# Mutating a minibinder against ribosomal protein bS6

The target was small ribosomal subunit protein bS6 from Gammaproteobacteria.

Target sequence: MRHYEIVFLVHPDQSEQVSGMIERYTASIEAGEGKVHRMEDWGRRQLAYPINKIHKAHYILMNVECSQDVLDELNSTFRYNDAVLRSLVVRRDEAITAESPIMKIENADKADKEARERRNAAKAKADEAKAADDAAKAAAKAAEAPAEDVVEAAKSEGEE

Starting binder sequence: GLSREEFRRRFEAAAREVEREEGVRLSDEEKERIYRLARLFGVDPFRTSDAEIQILFLEHQPEVEAELAGLEGFDMYEAAGYLIKIVEHMR

Here is the predicted structure of the unmutated complex.
């Protein structure tokens, strides 16, 4: 058993299959009595250099502990799976479990987006509540209208 | 950031340390090609993560392969692995 760090790039049109791919690779590693110490899904990212005219890829980072036989099987899978654009495997001296700097940035950006969405939702809810209150006040004001105005309005509307 | 001269000095010292730790001998040419790749990609030992080094190699695979051309038994996998270890020792 040795430690490996794997980065692989998935065709952006196949992003929906990534979770299933990770599940199968994890199962293969665990069936060989290995372990996945870190898995990070970086999502679709712009490529710095196009690969076969593709400008984005779905990036996955995995730190695994596995036998050479399991690693060879994974490399074969990467080589022959058309959804995998690129893969690179590097041997490491130890298990890596800490969140990567790239993932820290992605998580910070996600948190900022979610904070904005919560503020926008809270504003929308507040605006809706104000609109409902304004409508209630208008209805109460309309209910206080003089009766003679109602008689004249009804007569006029009836002829159309 | 390190000056070009200081970067080279740290790189050479780190490469020697990696050779001792791994029990291997990298040829002068192998070390020079790894050094050139580190310079080409603007690797900063204090900012560039191990995963970012892998991404740089993956995204620039044609340039990496061209730089490593003609080295027997020394491919992109080996070069990335050694560069990661060297950068760790440069910190």

Every structure and binding outcome described here was predicted by computation, and none was measured.

## 1. K85Q

The K85Q variant ranked lower than the starting design. In binder helix 4, K85 had formed a salt bridge with D93 in a target loop. The variant could not be placed reliably on the target, but neutral glutamine presumably gave up a useful attraction to that aspartate.

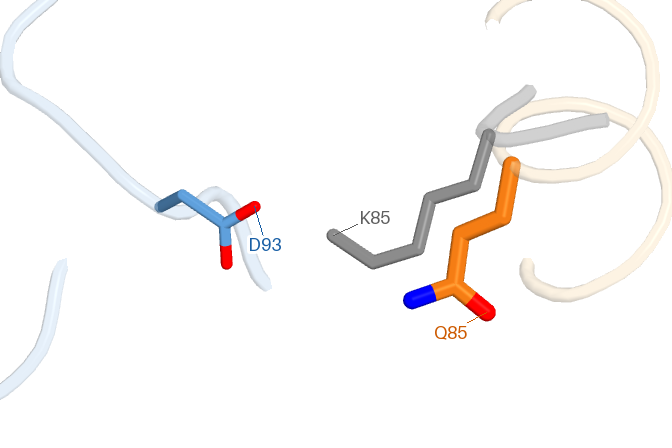
K85Q beside target D93, with the old side chain in gray, the new one in orange and the target residue in blue. These views use one predicted model apiece and draw its polar contacts as dashes; a bond that most other predictions lack is treated as absent in the text.

## 2. E59I

E59I was predicted to diminish binding sharply relative to the start. E59, in binder helix 3, had rested against target A48 and hydrogen-bonded to target Y59. No dependable pose emerged for the variant. Isoleucine's side chain cannot accept a hydrogen bond, a plausible reason for the drop.

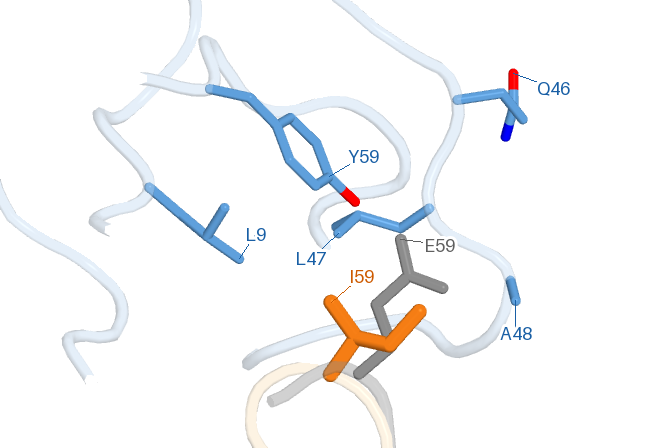
E59I laid onto the earlier design's pose, near target L47, A48 and Y59.

## 3. E59V

With E59V, the design was far less likely to bind than the start, by the model. Its position on the target was again uncertain. Valine is smaller than isoleucine but also nonpolar, which pointed to the missing bond to target Y59 more than to crowding.

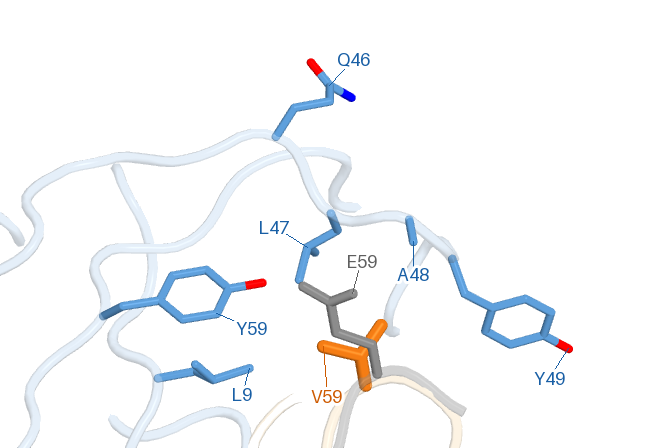
E59V superimposed on the earlier design's pose, with target A48, Y49 and Y59.

## 4. Q54N

Q54N ranked far below the starting design. Q54, in binder helix 3, had hydrogen-bonded to target E5 while lying against the target strand residues V7, L88 and V90. Asparagine keeps the amide but is one methylene shorter and may have lacked the reach, though there was no trustworthy pose to confirm this.

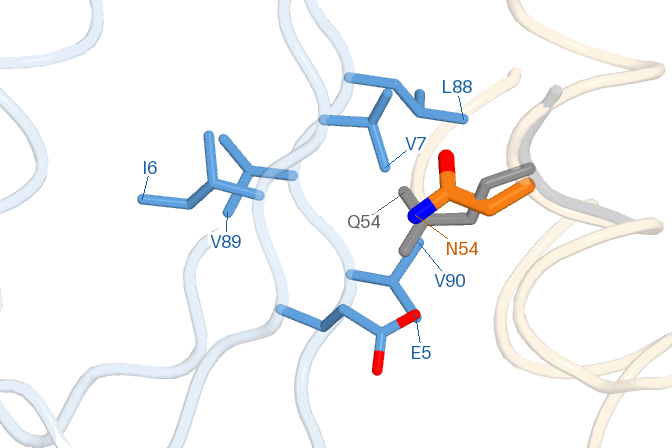
Q54N among target E5, V7, L88 and V90.

## 5. G81Y

G81Y was predicted to boost binding, and this variant became the best design so far. Glycine in binder helix 4 had only grazed target V90, whereas tyrosine lay against both V90 and R91. Covering this strand with a broad ring probably supplied the gain.

Elsewhere, binder L58 gained a backbone hydrogen bond to target R86, while binder Q61 lost its hydrogen bond to that residue. Binder A51 and I55 also lost their packing against target W42 and Y59, respectively.

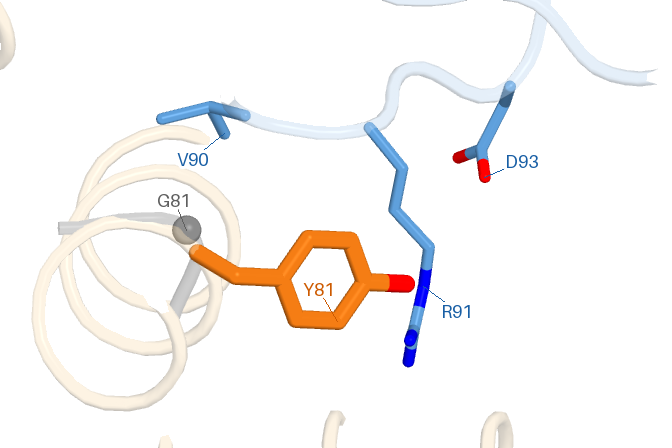
G81Y alongside target V90, R91 and D93.

## 6. Q61Y

Adding Q61Y to the G81Y design left its ranking about the same. Both glutamine and tyrosine at this helix 3 position leaned on target R86, so the ring brought no new partner. Binder L58 stopped packing against target L9 and R86, with no evident net cost. The mutation was not kept.

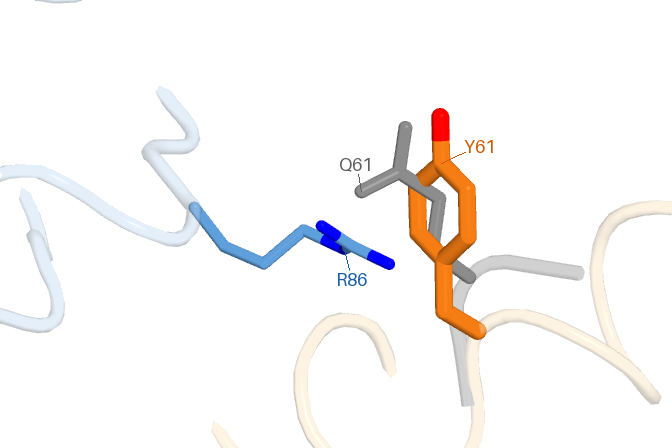
Q61Y next to target R86.

## 7. E63M

The E63M variant was about as likely to bind as the best design so far, by the model, and was set aside. E63 in binder helix 3 had touched target Y49, while methionine found no lasting partner. That loop contact appeared to contribute little.

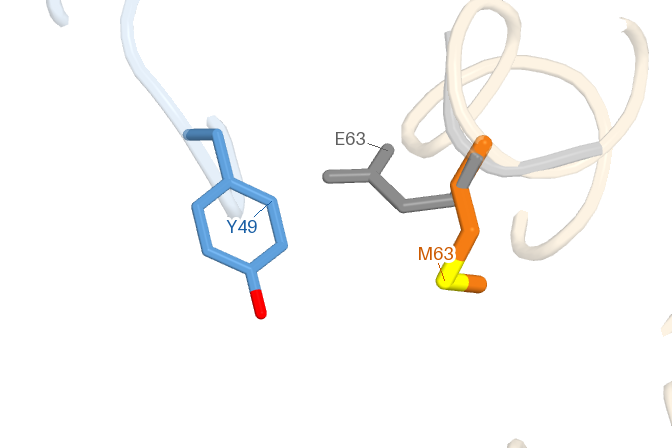
E63M near target Y49.

## 8. E59Y

E59Y was expected to make a much weaker binder than the G81Y design. There, binder E59 had contacted target A48 and Y59, hydrogen-bonding to the latter and, through its backbone, to target R86. The variant had no well-defined placement. Although tyrosine can form hydrogen bonds, its bulky, neutral ring probably could not reproduce the carboxylate's interactions.

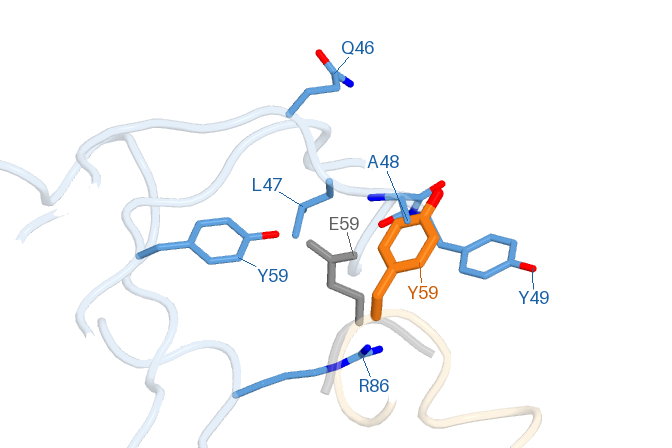
E59Y overlaid on the earlier design's pose, beside target A48, Y59 and R86.

## 9. A51Q

A51Q ranked higher and joined G81Y in the best design so far. Alanine in binder helix 3 had scarcely reached target E5. Glutamine extended to target W42 and I102 and hydrogen-bonded to target S100 and the backbone of I102. Its length and amide tip seemed suited to a site mixing nonpolar surfaces with polar groups.

Binder I84 also gained contact with target V90, while binder S49 and E52 lost their packing against target P101 and I102, respectively.

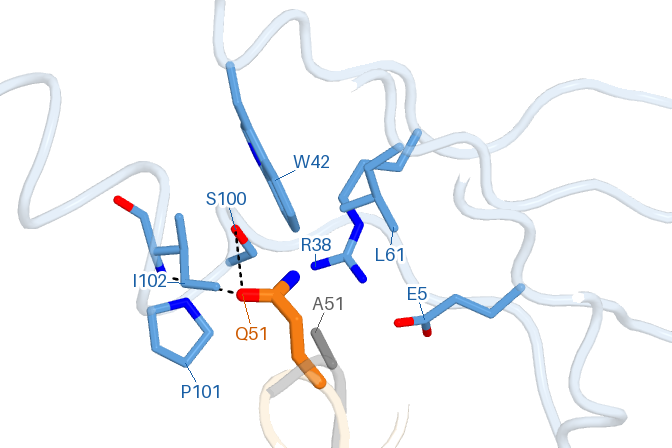
A51Q with target E5, W42, S100 and I102.

## 10. A14G

A14G made no appreciable difference to predicted binding and was not carried forward. Neither residue at this position in binder helix 1 had a consistent contact with the target. Glycine often destabilizes helices, but no such penalty showed in the ranking.

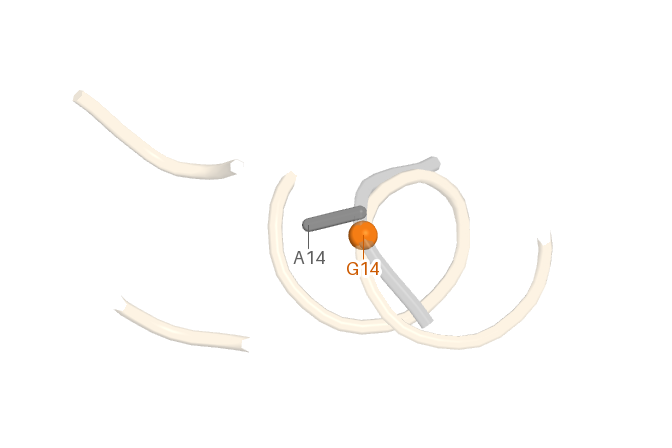
A14G, with no target residue close enough to be drawn.

## 11. Y81W

Y81W gave a design expected to be a weaker binder than the best so far. In that design, binder Y81 both rested on target R91 and hydrogen-bonded to it. Tryptophan retained only the packing, suggesting that the tyrosine hydroxyl was useful.

Charge changes may have contributed too. Binder E22 lost its salt bridge to target R91 and moved away from target D93, while binder E88 came close to that like-charged aspartate.

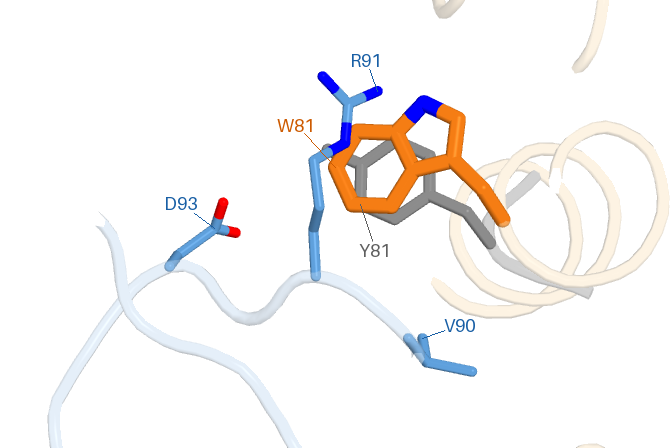
Y81W beside target V90, R91 and D93.

## 12. M76Y

The M76Y variant ranked roughly level with the best design so far, so methionine stayed. Either side chain in binder helix 4 sat against target L88, and in the variant binder A80 did too. The leucine apparently accepted a flexible nonpolar chain or an aromatic ring equally well.

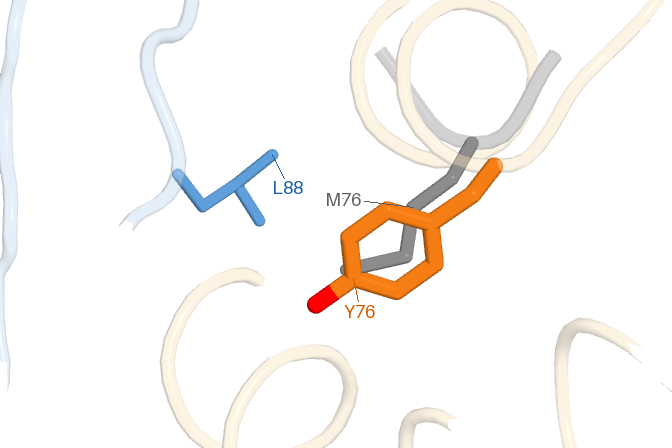
M76Y next to target L88.

## 13. Y77L

By the model, Y77L made the design far less likely to bind. Y77 in binder helix 4 had lain against target V89, whereas leucine only brushed target L88 and V89. A looser hold on this strand was the likely cost. New packing and a hydrogen bond between binder E63 and target Y49 did not make up for it.

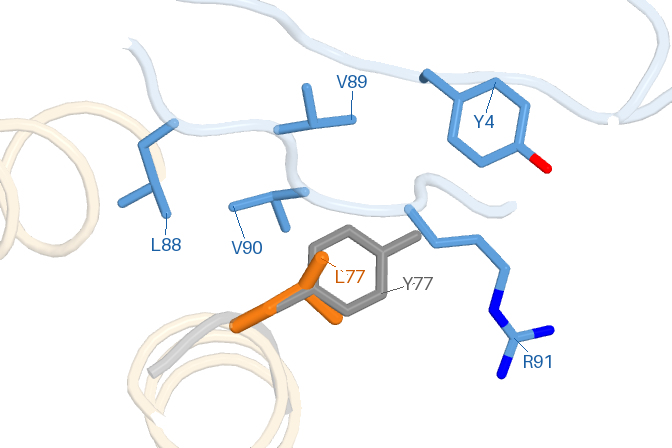
Y77L near target L88, V89 and V90.

## 14. E59S

E59S ranked far lower than the best design so far. Serine made a backbone-to-backbone hydrogen bond with target Y49 but lost glutamate's contacts with target A48, Y59 and R86. Nearby, binder Q51 traded its hydrogen bonds to target S100 and I102 for one to E5, and binder L58 lost its backbone bond to target R86. Binder I55 and H60 gained packing against target I102 and A48, respectively.

Nonpolar, aromatic and small polar replacements had all fared poorly, suggesting that this site depended on glutamate's combination of reach and carboxylate.

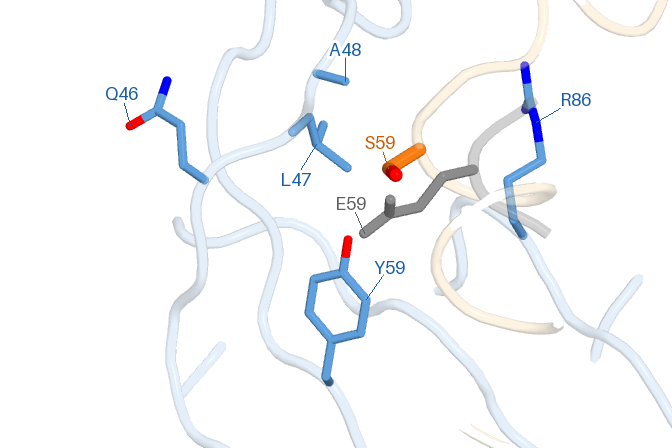
E59S among target A48, Y59 and R86.

## 15. E22W

The E22W mutation was predicted to diminish binding. E22, in binder helix 1, had formed a salt bridge with target R91 while sitting near the negatively charged target D93. Tryptophan removed that repulsion and settled against D93, but the lost salt bridge may have been worth more, and an aspartate offers a large ring little nonpolar surface.

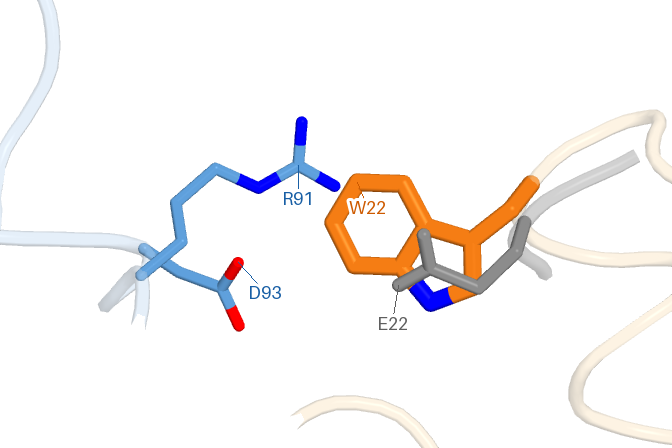
E22W with target R91 and D93.

## 16. A80G

A much weaker binder was expected from A80G. Alanine in binder helix 4 had made only glancing contact with target L88 and V90, and glycine kept no stable contact. Binder Q54 lost a hydrogen bond to the backbone of target L88, while binder I55 gained contact with target I102. The direct contacts hardly explained so large a drop; glycine may have loosened the helix or left a gap.

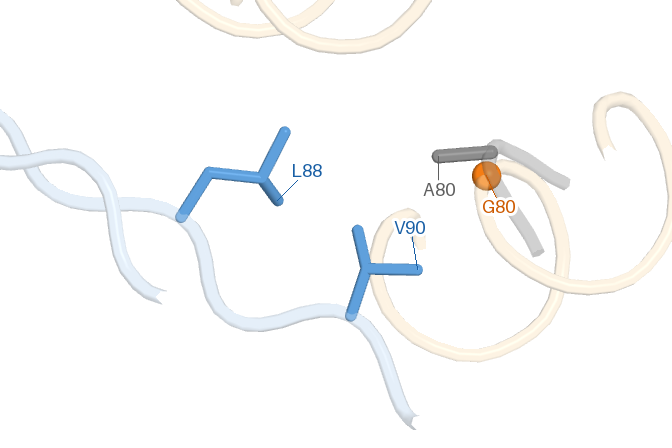
A80G beside target L88 and V90.

## 17. Y77N

Y77N ranked far higher than the best design so far and was kept. Like tyrosine, asparagine lay against target V89, but it also hydrogen-bonded to that residue's backbone. Small amides pair well with exposed strand backbone, and the poor showing of the similarly sized leucine suggested that this bond mattered more than reduced bulk.

Binder S49 and D50 gained packing against target P101 and R92, respectively. Binder Q51 switched its hydrogen bonding from target S100 and I102 to E5, and binder E22 lost its salt bridge with target R91.

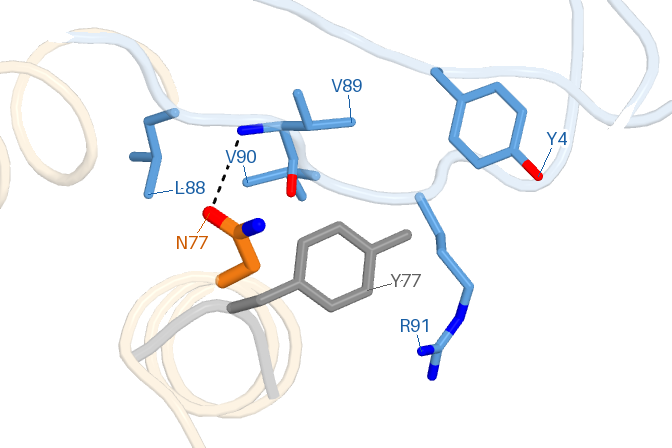
Y77N alongside target L88, V89, V90 and R91.

## The final design and what the predictions favored

The best design overall carried A51Q, Y77N and G81Y. It ranked far higher than the start, and its interface was predicted with confidence.

Final binder sequence: GLSREEFRRRFEAAAREVEREEGVRLSDEEKERIYRLARLFGVDPFRTSDQEIQILFLEHQPEVEAELAGLEGFDMNEAAYYLIKIVEHMR

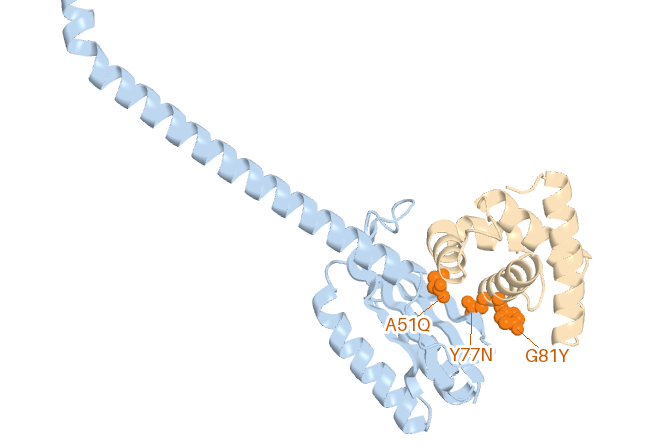
The whole final complex, with the target in pale blue, the binder in pale orange and the side chains that differ from the start as orange spheres.

The predictions favored a binder that laid helices 3 and 4 across the target's strands, combining packing with well-placed hydrogen bonds. In helix 3, they favored long polar side chains: glutamine at 51 against target W42 and I102, glutamine at 54 reaching target E5, and glutamate at 59 bonding to target Y59. Binder I55 and L58 supplied nonpolar packing, though neither was mutated.

In helix 4, the preferred residues were asparagine at 77 for the backbone of target V89, alanine at 80 against target L88, tyrosine at 81 over target V90 and R91, and lysine at 85 opposite target D93. Binder positions 14, 61, 63 and 76 each tolerated the one replacement tried.

The predictions argued against replacing binder E59, shortening Q54, putting leucine at 77 or placing glycine at 80. Less severely, they disfavored neutral glutamine at 85 and tryptophan at 22 or 81, each of which displaced a side chain that had been making a salt bridge or hydrogen bond with the target.